# Fitting a helical minibinder to a thioredoxin peroxidase

A phenylalanine on a loop marks this site on the target, a thioredoxin peroxidase from Taphrinales. Nearby are leucines, prolines and a strand bearing aspartates. All structures here are modeled, and every effect on binding is an estimate that no experiment has tested.

Target sequence: MSVEVGKPFPNTTFNYVSYVPESESLTSCGRPGPLDTAKEWSDKTVVLVGVPGAFTPTCQANHIPAFLAKMGDLKAKADVVAIVSANDPFVMSAWGKANGIKDEILMLCDPNLKWGKQTGYDLDLSSFGIGQRLTRFGMIIKNGTVVYAEKEPNPSAQPTVSSAENLLSKL

Starting binder, 80 residues: SRRVKRVLDESLRVAKRVTGPKDKKRIEGALFVIYQVLESGSRRMGETLIRQMEDLLPNLKPENRDVLLKLIDLVEDFFA

The two are predicted to dock like this:
């Protein structure tokens, strides 16, 4: 099963901690719950960004700050902006909080890397002590159909095809 | 850095020769870590990476091992 432009998004159930104002502290823990993409994204324009992991050098230094800087423009053209990784939903929630994200960007977990392994969007760092991850990618989904999808040719370098600027230009 | 970019570009060119989905994933992971280690400039991290890549060699199909050996050479040369 693969991602192909012009075809249905390979739906899954991601996991995440919903934002509530009472849980803004980094030491406050919310409750994780599912996001059923077939149900939630069927009538939406979605910007989906994959990253190898929260708090890692490229993700924190170069990728997420550009999305924060362009968040207004992205939200004007997309109903949903989401970042997904193999990290658990508590780590993703904490990463969002550390960057001042409330509910503007969904911070998603691909549980057990199910979607990544099904689609070939996984990145195998297990020989290097990091484990199985998602690669870095950018995707746009309109009404359940993939309209843009690119994996970074070098997921550890600065984002190109998955950058906020590039995704915005495709909306 | 320009020097890191040159080594990474050569690494990507060499890695295009790898065949088979499992070995492509293994080499992709190696490329990820190569970039991070070269950007760090840490010789200690380079030595660890080389050892990790050497330990990966037996897991590759014989026809793909030359690719990883060339990647090891590129990392060794960077820190020489």
């Amino acid at each position: 099963m693969s991602v192909e432009v012009g075809k249905p998004f390979p739906n899954t159930t991601f996991n995440y901690v919903s934002y509530v104002p009472e849980s803004e502290s980094l030491t406050s823990c919310g409750r994780p719950g599912p996001l059923d993409t077939a149900k939630e994204w069927s009538d939406k324009t979605v910007v989906l960004v994959g990253v190898p992991g929260a708090f890692t050098p490229t993700c924190q230094a170069n990728h997420i700050p550009a999305f924060l800087a362009k968040m207004g423009d992205l939200k004007a053209k997309a109903d949903v902006v989401a970042i997904v990784s193999a990290n658990d939903p508590f780590v993703m929630s904490a990463w969002g909080k550390a960057n001042g994200i409330k509910d503007e960007i969904l911070m998603l977990c691909d549980p057990n890397l199910k979607w990544g392994k099904q689609t070939g969007y996984d990145l195998d760092l297990s020989s290097f002590g990091i484990g199985q991850r998602l690669t870095r990618f950018g995707m746009i989904i309109k009404n359940g159909t993939v309209v843009y999808a690119e994996k970074e040719p070098n997921p550890s370098a600065q984002p190109t095809v998955s950058s906020a600027e590039n995704l915005l230009s495709k909306l | 850095s320009r020097r890191v970019k040159r080594v990474l570009d050569e690494s990507l060119r060499v890695a295009k020769r790898v065949t088979g989905p499992k070995d492509k994933k293994r080499i992709e992971g190696a490329l990820f870590v190569i970039y991070q280690v070269l950007e760090s400039g840490s010789r200690r991290m380079g030595e660890t990476l080389i050892r990790q890549m050497e330990d990966l060699l037996p897991n590759l199909k014989p026809e793909n091992r030359d690719v990883l050996l060339k990647l090891i050479d590129l990392v060794e040369d960077f820190f020489a």

Each design mutates the baseline, the best binder so far. Mutations are always in the binder.

## Design 1

Problem. L12 on helix 1 grazes target P153 and N154. F32 on helix 2 nestles among target P52, L123, L125, P155 and S156. Would L12→F/F32→M disrupt predicted binding?

Solution. Yes, predicted binding weakens, so the baseline stays. F12 rests against target N154, but M32 loses L123 and P155. Binder R26 gains target D124, while binder K25 loses its hydrogen bonds to the backbone of target G120 and D122. Flexible methionine may fill this hollow less well than a ring.

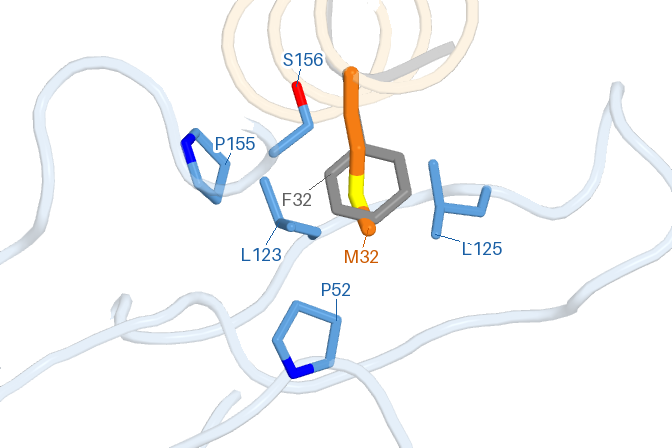
F32→M beside target P52, L123, L125, P155 and S156, with the old side chain gray, the new one orange and target residues blue. Here and below, any dashes link polar atoms that lie close in one sampled model; the text follows the consensus of the predictions, so the two can differ.

## Design 2

Problem. F32 occupies that hollow, and Y35, a turn along helix 2, lies against target S156 and A157. Is predicted binding better after F32→M/Y35→W, or not?

Solution. Not better. It is worse, and the baseline stands. W35 keeps tyrosine's partners, while M32 again loses target L123 and P155. Binder K25 again gives up its earlier hydrogen bonds, and it and binder R26 engage target D124. The repetition suggests that methionine shifts the helix, though neither design tests it alone.

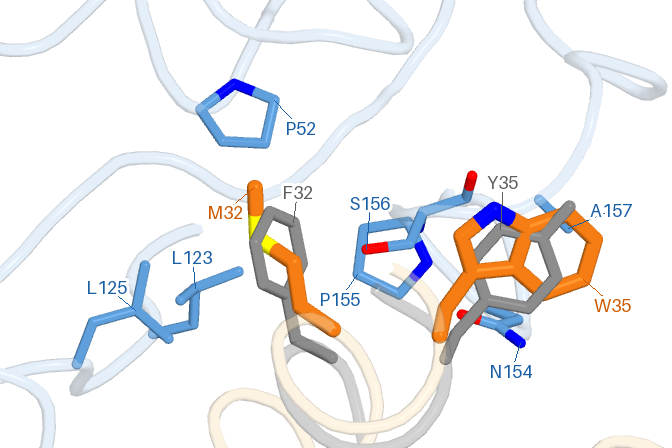
F32→M/Y35→W near target L123, P155, S156 and A157.

## Design 3

Problem. Besides filling the hollow, F32 hydrogen-bonds through its backbone to target S156. L49 on helix 3 presses against target F128. Does F32→Y/L49→V make a better or a worse binder in the model?

Solution. A better binder, by prediction, and both mutations enter the baseline. Y32 keeps every contact of phenylalanine, as suits a ring that differs only by a hydroxyl. The shorter V49 just brushes target F128. These contacts do not explain the gain.

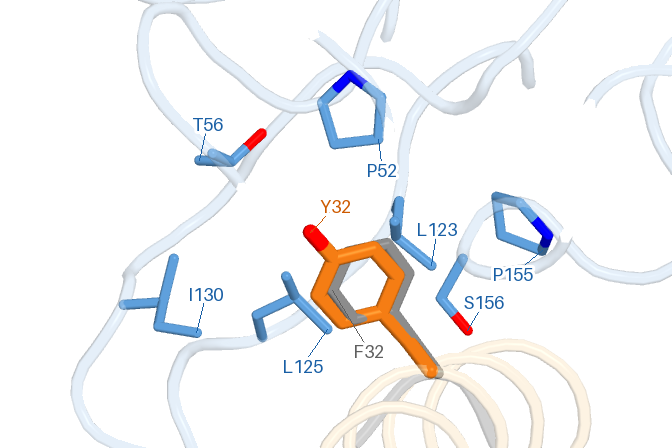
F32→Y among target P52, L123, L125, P155 and S156.

## Design 4

Problem. L12 grazes target P153. K25 on helix 2 forms a salt bridge with target D122 and hydrogen-bonds to the backbone of G120 and D122, though it sits near the like-charged target K151. What is the call on L12→E/K25→L: keep, cut or indifferent?

Solution. Cut; predicted binding worsens sharply. E12 gains a hydrogen bond to target N154, and L25 lies against D122 and L123. Leucine has no charge or side-chain donor to offer an aspartate and backbone oxygens, so the lost polar anchor is the likely cost.

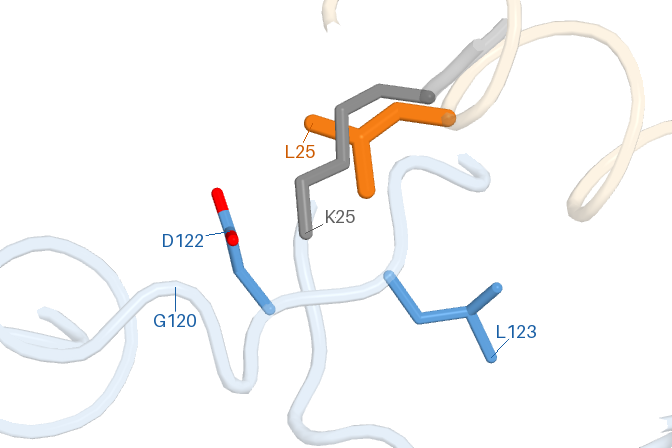
K25→L beside target G120, D122 and L123.

## Design 5

Problem. Y32 fills the hollow between target P52, L123, L125, P155 and S156. L56 on helix 3 skims target S127 and F128. What does Y32→L/L56→G do to predicted affinity?

Solution. It reduces it greatly, and the baseline stays. The model cannot place the binder reliably, so there are no new contacts to read. Leucine lacks the ring's broad face, and glycine tends to loosen helices; either could be responsible.

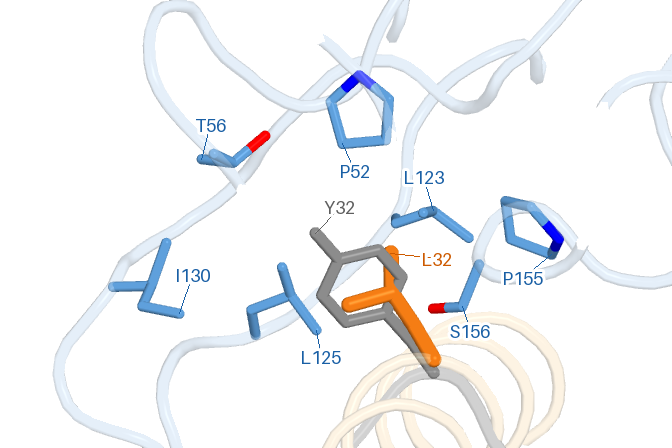
Y32→L at target P52, L123, L125, P155 and S156.

## Design 6

Problem. E28 on helix 2 lightly touches target D122 and L123, and L56 skims target S127 and F128. In what direction, if any, would E28→G/L56→P move predicted binding?

Solution. Steeply downward, so neither is kept. No dependable arrangement of the complex emerges. Glycine makes a helix more flexible, and proline removes a backbone hydrogen-bond donor. With so little contact at stake, damage to the binder's helices is a plausible cause.

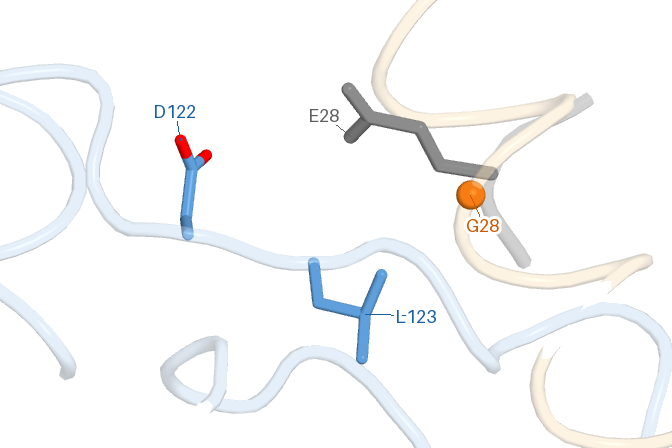
E28→G beside target D122 and L123.

## Design 7

Problem. On helix 2, V33 leans on target F128, while Q36 only brushes target P57, T58 and S156. Would V33→M/Q36→L disrupt binding in the model?

Solution. No, it enhances predicted binding, and both join the baseline. M33 keeps target F128 and reaches I130, while L36 settles against target P57. Binder A30 loses its contact with F128. Greater reach at 33 and a nonpolar partner for the proline ring may each help, but their shares cannot be separated.

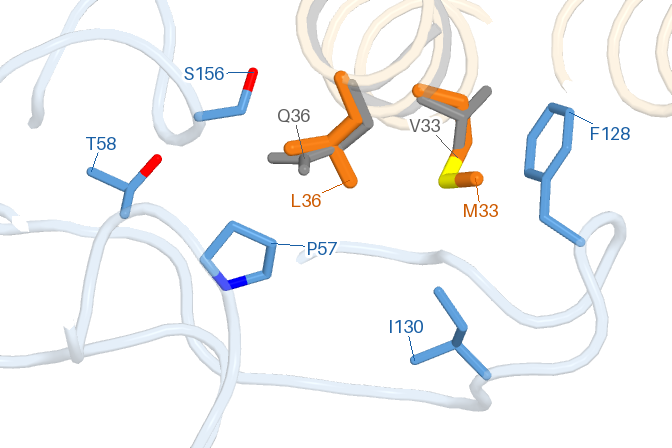
V33→M/Q36→L near target P57, T58, F128, I130 and S156.

## Design 8

Problem. M33 spans target F128 and I130, and M53 meets F128 from helix 3. Is modeled binding better after M33→F/M53→V, or not?

Solution. Not at all. It is far worse, and the baseline holds. The binder's placement becomes uncertain. Methionines can bend around an aromatic ring, whereas rigid phenylalanine and short, branched valine may be unable to reproduce that fit.

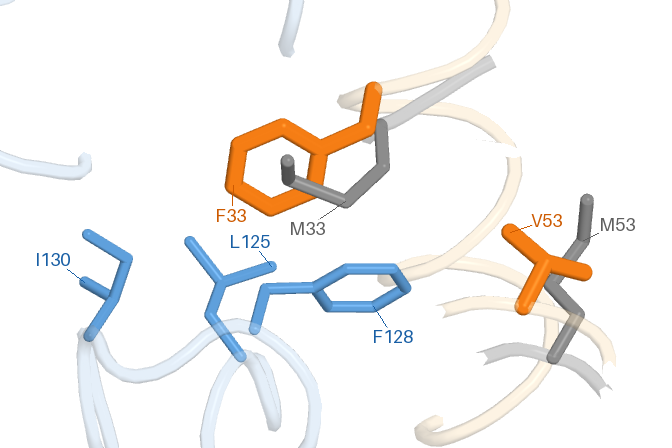
M33→F/M53→V around target L125, F128 and I130.

## Design 9

Problem. L36 rests against target P57, and V49 makes slight contact with target F128. Is L36→P/V49→L predicted to give a better or a worse binder?

Solution. A worse binder in the model, so both are dropped. P36 leaves target P57 and merely grazes S156. L49 regains target F128 and binder L12 meets target P153, but binder M53 loses F128. Proline probably strains helix 2, and the larger leucine may displace M53.

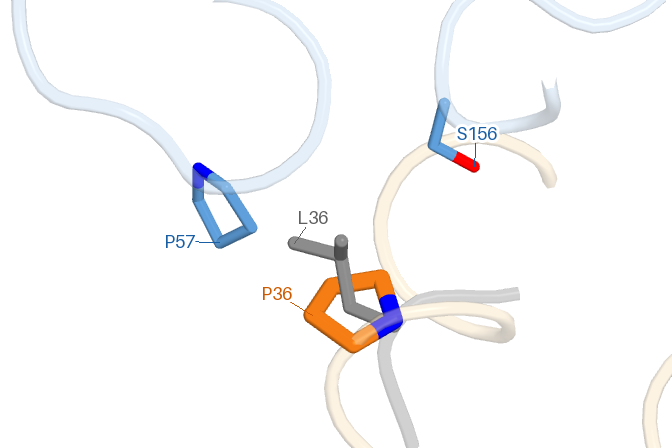
L36→P near target P57 and S156.

## Design 10

Problem. On helix 3, Q52 lies against target F128, and L56 grazes target S127. Going by the prediction, what is the verdict on Q52→A/L56→H: keep, cut or indifferent?

Solution. Cut; predicted binding falls a long way. A52 still touches target F128, and H56 both presses against and hydrogen-bonds to target S127. The contacts alone do not account for the drop. Alanine may cover too little of the ring, or histidine may fit poorly despite its bond.

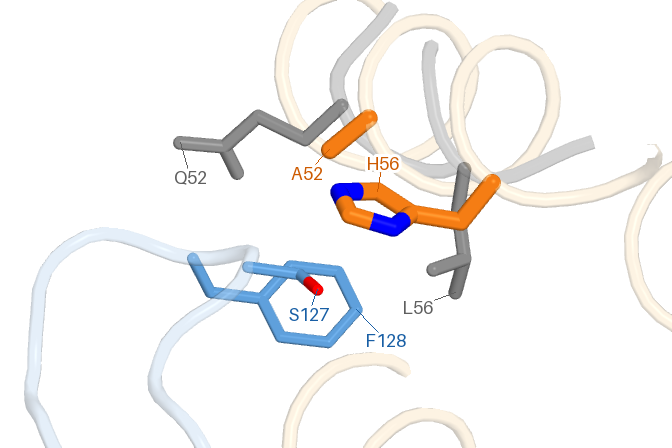
Q52→A/L56→H beside target S127 and F128.

## Design 11

Problem. M33 contacts target F128 and I130, and L36 contacts target P57. What does M33→F/L36→V do to the computed affinity?

Solution. It lowers it markedly, leaving the baseline in place. F33 adds target L125 to its partners, while V36 loses P57 and only skims S156. Valine may be too short here. Phenylalanine at 33 also appears in design 8, which suggests that its bulk fits badly even when it touches more.

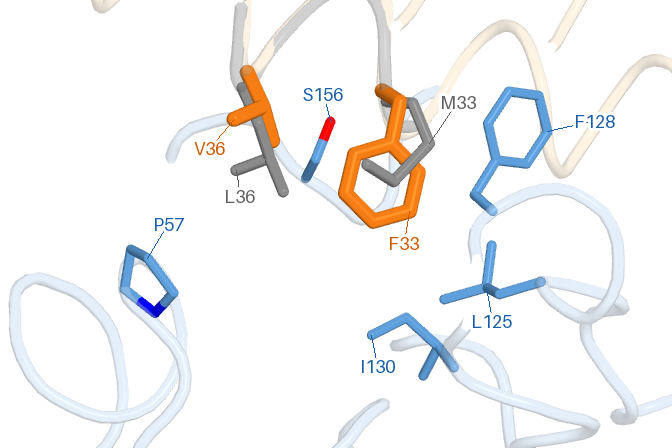
M33→F/L36→V near target P57, L125, F128, I130 and S156.

## Design 12

Problem. E28 now lies against target L123, while L56 brushes target S127. Which way, if any, would E28→P/L56→D move modeled binding?

Solution. Far downward, and neither is carried forward. The model finds no convincing way to seat the binder. Proline may kink helix 2, and aspartate is a poor helix former that brings charge where leucine had none.

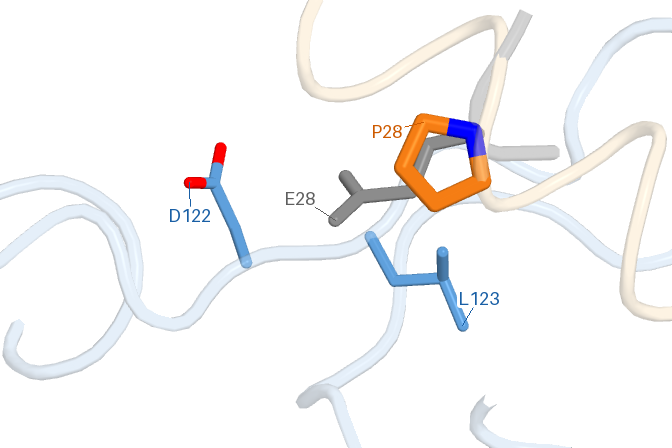
E28→P beside target D122 and L123.

## Design 13

Problem. G29 on helix 2 passes close to target L123, D124, L125 and F128, barely making contact. Y32 fills the neighboring hollow. Would G29→R/Y32→V disrupt predicted binding?

Solution. Yes, predicted binding is severely disrupted, and the baseline remains. The complex has no trustworthy geometry. Arginine could in principle pair with target D124, but there is probably no room for it, and valine would leave much of the hollow empty.

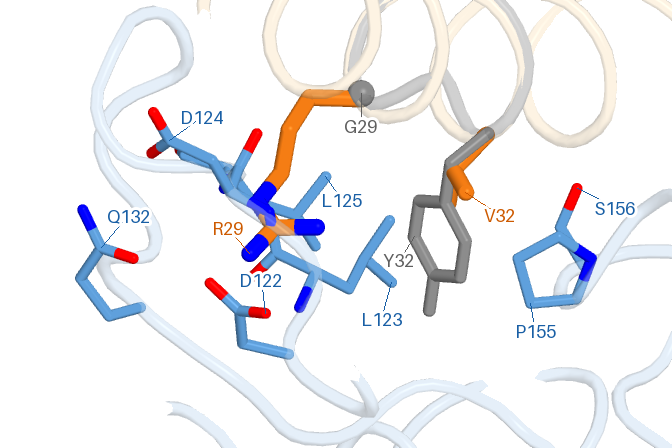
G29→R/Y32→V laid onto the baseline's pose, near target D122, L123, D124, L125, P155 and S156.

## Design 14

Problem. G29 faces the target from L123 to L125, and Y32 reaches across to target P155 and S156. Is computed binding better after G29→I/Y32→L, or not?

Solution. No, it is much worse, and both are discarded. Again the binder's position is unresolved. A nonpolar side chain at 29 offers no rescue, which fits a shortage of space, but the simultaneous loss of the ring at 32 clouds that inference.

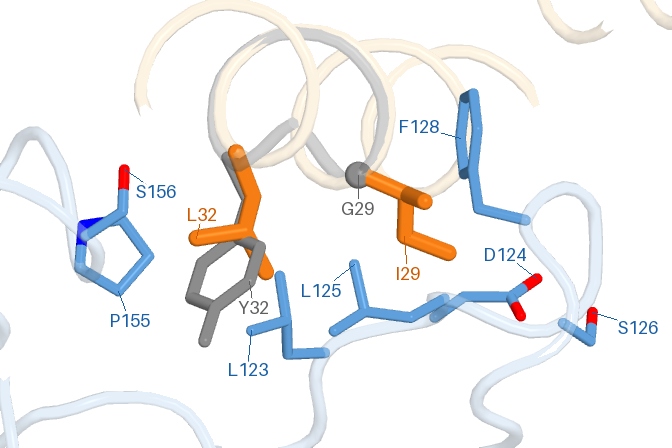
G29→I/Y32→L laid onto the baseline's pose, near target L123, D124, L125, F128, P155 and S156.

## Design 15

Problem. On helix 1, L8 and L12 both lie against target N154. Does the model rate L8→M/L12→M a better or a worse binder?

Solution. A better binder, as predicted, and it becomes the baseline. M12 covers target P153 as well as N154, while M8 only grazes N154. Binder A30 recovers its contact with target F128. An unbranched chain may follow this loop more easily than leucine, though neither mutation is tested alone.

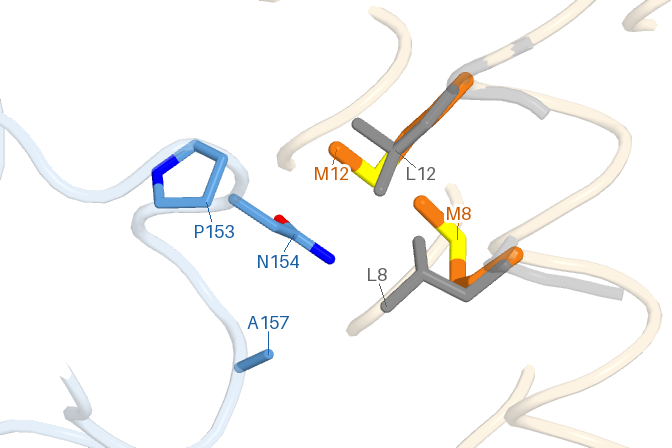
L8→M/L12→M near target P153, N154 and A157.

## Design 16

Problem. M33 bridges target F128 and I130, and Y35 lies along target S156 and A157. What is the call on M33→R/Y35→F: keep, cut or indifferent?

Solution. Cut; modeled binding worsens. R33 holds target F128 but loses I130. F35 keeps tyrosine's partners, and binder L56 closes on target S127. A charge probably suits the nonpolar patch by 33 poorly, although the missing hydroxyl at 35 could matter too.

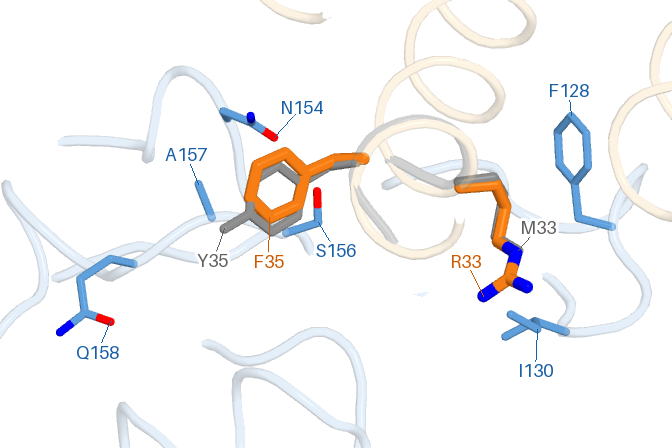
M33→R/Y35→F near target F128, I130, S156 and A157.

## Design 17

Problem. M8 grazes target N154, and in this baseline L36 rests against target S156. What does M8→I/L36→M do to expected affinity?

Solution. It reduces it, so the baseline is unchanged. I8 still grazes target N154, M36 shifts to target P57, and binder A30 loses target F128. These small changes give no clear explanation, but they suggest that reaching P57 is not enough by itself.

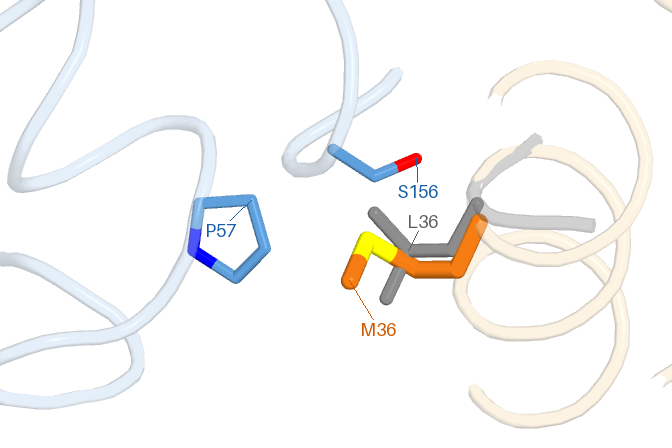
L36→M between target P57 and S156.

## Design 18

Problem. G29 skims target L123, D124, L125 and F128, and V49 now sits against F128. In what direction, if any, would G29→M/V49→L move predicted binding?

Solution. Strongly downward, and neither is kept. No reliable complex is modeled. Leucine at 49 allows a defined interface in the starting binder and design 9, so suspicion falls on M29. Even a flexible side chain may hold helix 2 away from the target strand.

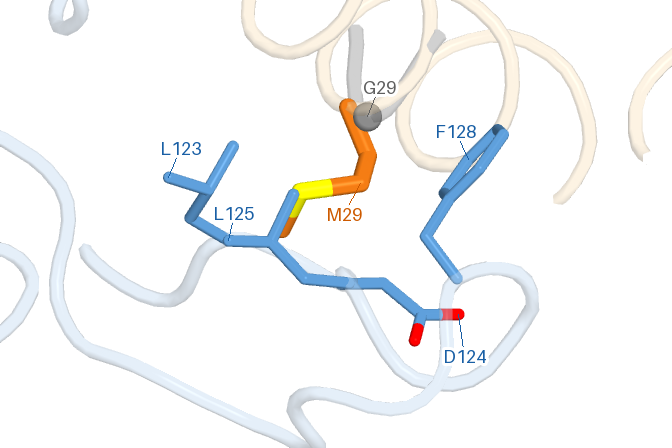
G29→M laid onto the baseline's pose, beside target L123, D124, L125 and F128.

## The best design

The best is design 15, carrying L8→M/L12→M/F32→Y/V33→M/Q36→L/L49→V. Its predicted binding is far better than the starting binder's, and its interface is modeled with confidence.

Final sequence: SRRVKRVMDESMRVAKRVTGPKDKKRIEGALYMIYLVLESGSRRMGETVIRQMEDLLPNLKPENRDVLLKLIDLVEDFFA

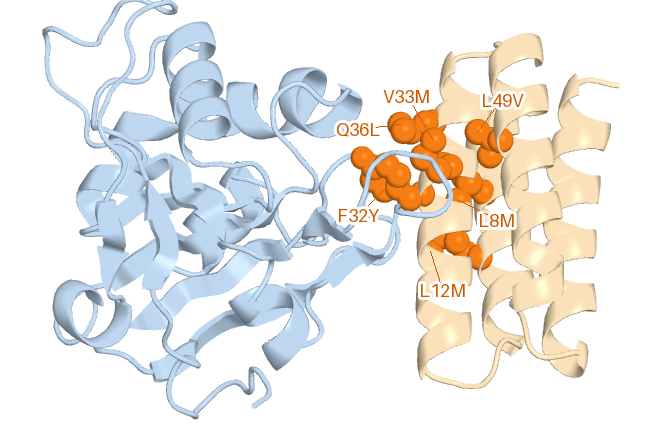
The final complex, with the target pale blue, the binder pale orange and side chains that differ from the start as orange spheres.

## What the target wants

Because mutations come in pairs, preferences at single positions are inferences. The predictions favor an aromatic ring at binder position 32, among target P52, L123, L125, P155 and S156, and lysine at 25 to engage target D122 and the nearby backbone. Glycine at 29 appears to let helix 2 approach closely.

Around target F128, they favor binder A30, V49, Q52 and M53, with a flexible, nonpolar methionine at 33 that also reaches target I130. Along the target loop from P153 to A157, they favor methionine at 12, paired with methionine at 8, as well as tyrosine at 35 and leucine at 36.

The modeled results argue against bulk at 29, a nonaromatic residue at 32, phenylalanine or arginine at 33, and shorter side chains at 36, 52 or 53. They also discourage introducing proline or glycine into the helices, or replacing binder E28 and L56 just because their contacts look slight. An added hydrogen bond or contact does not by itself improve predicted binding.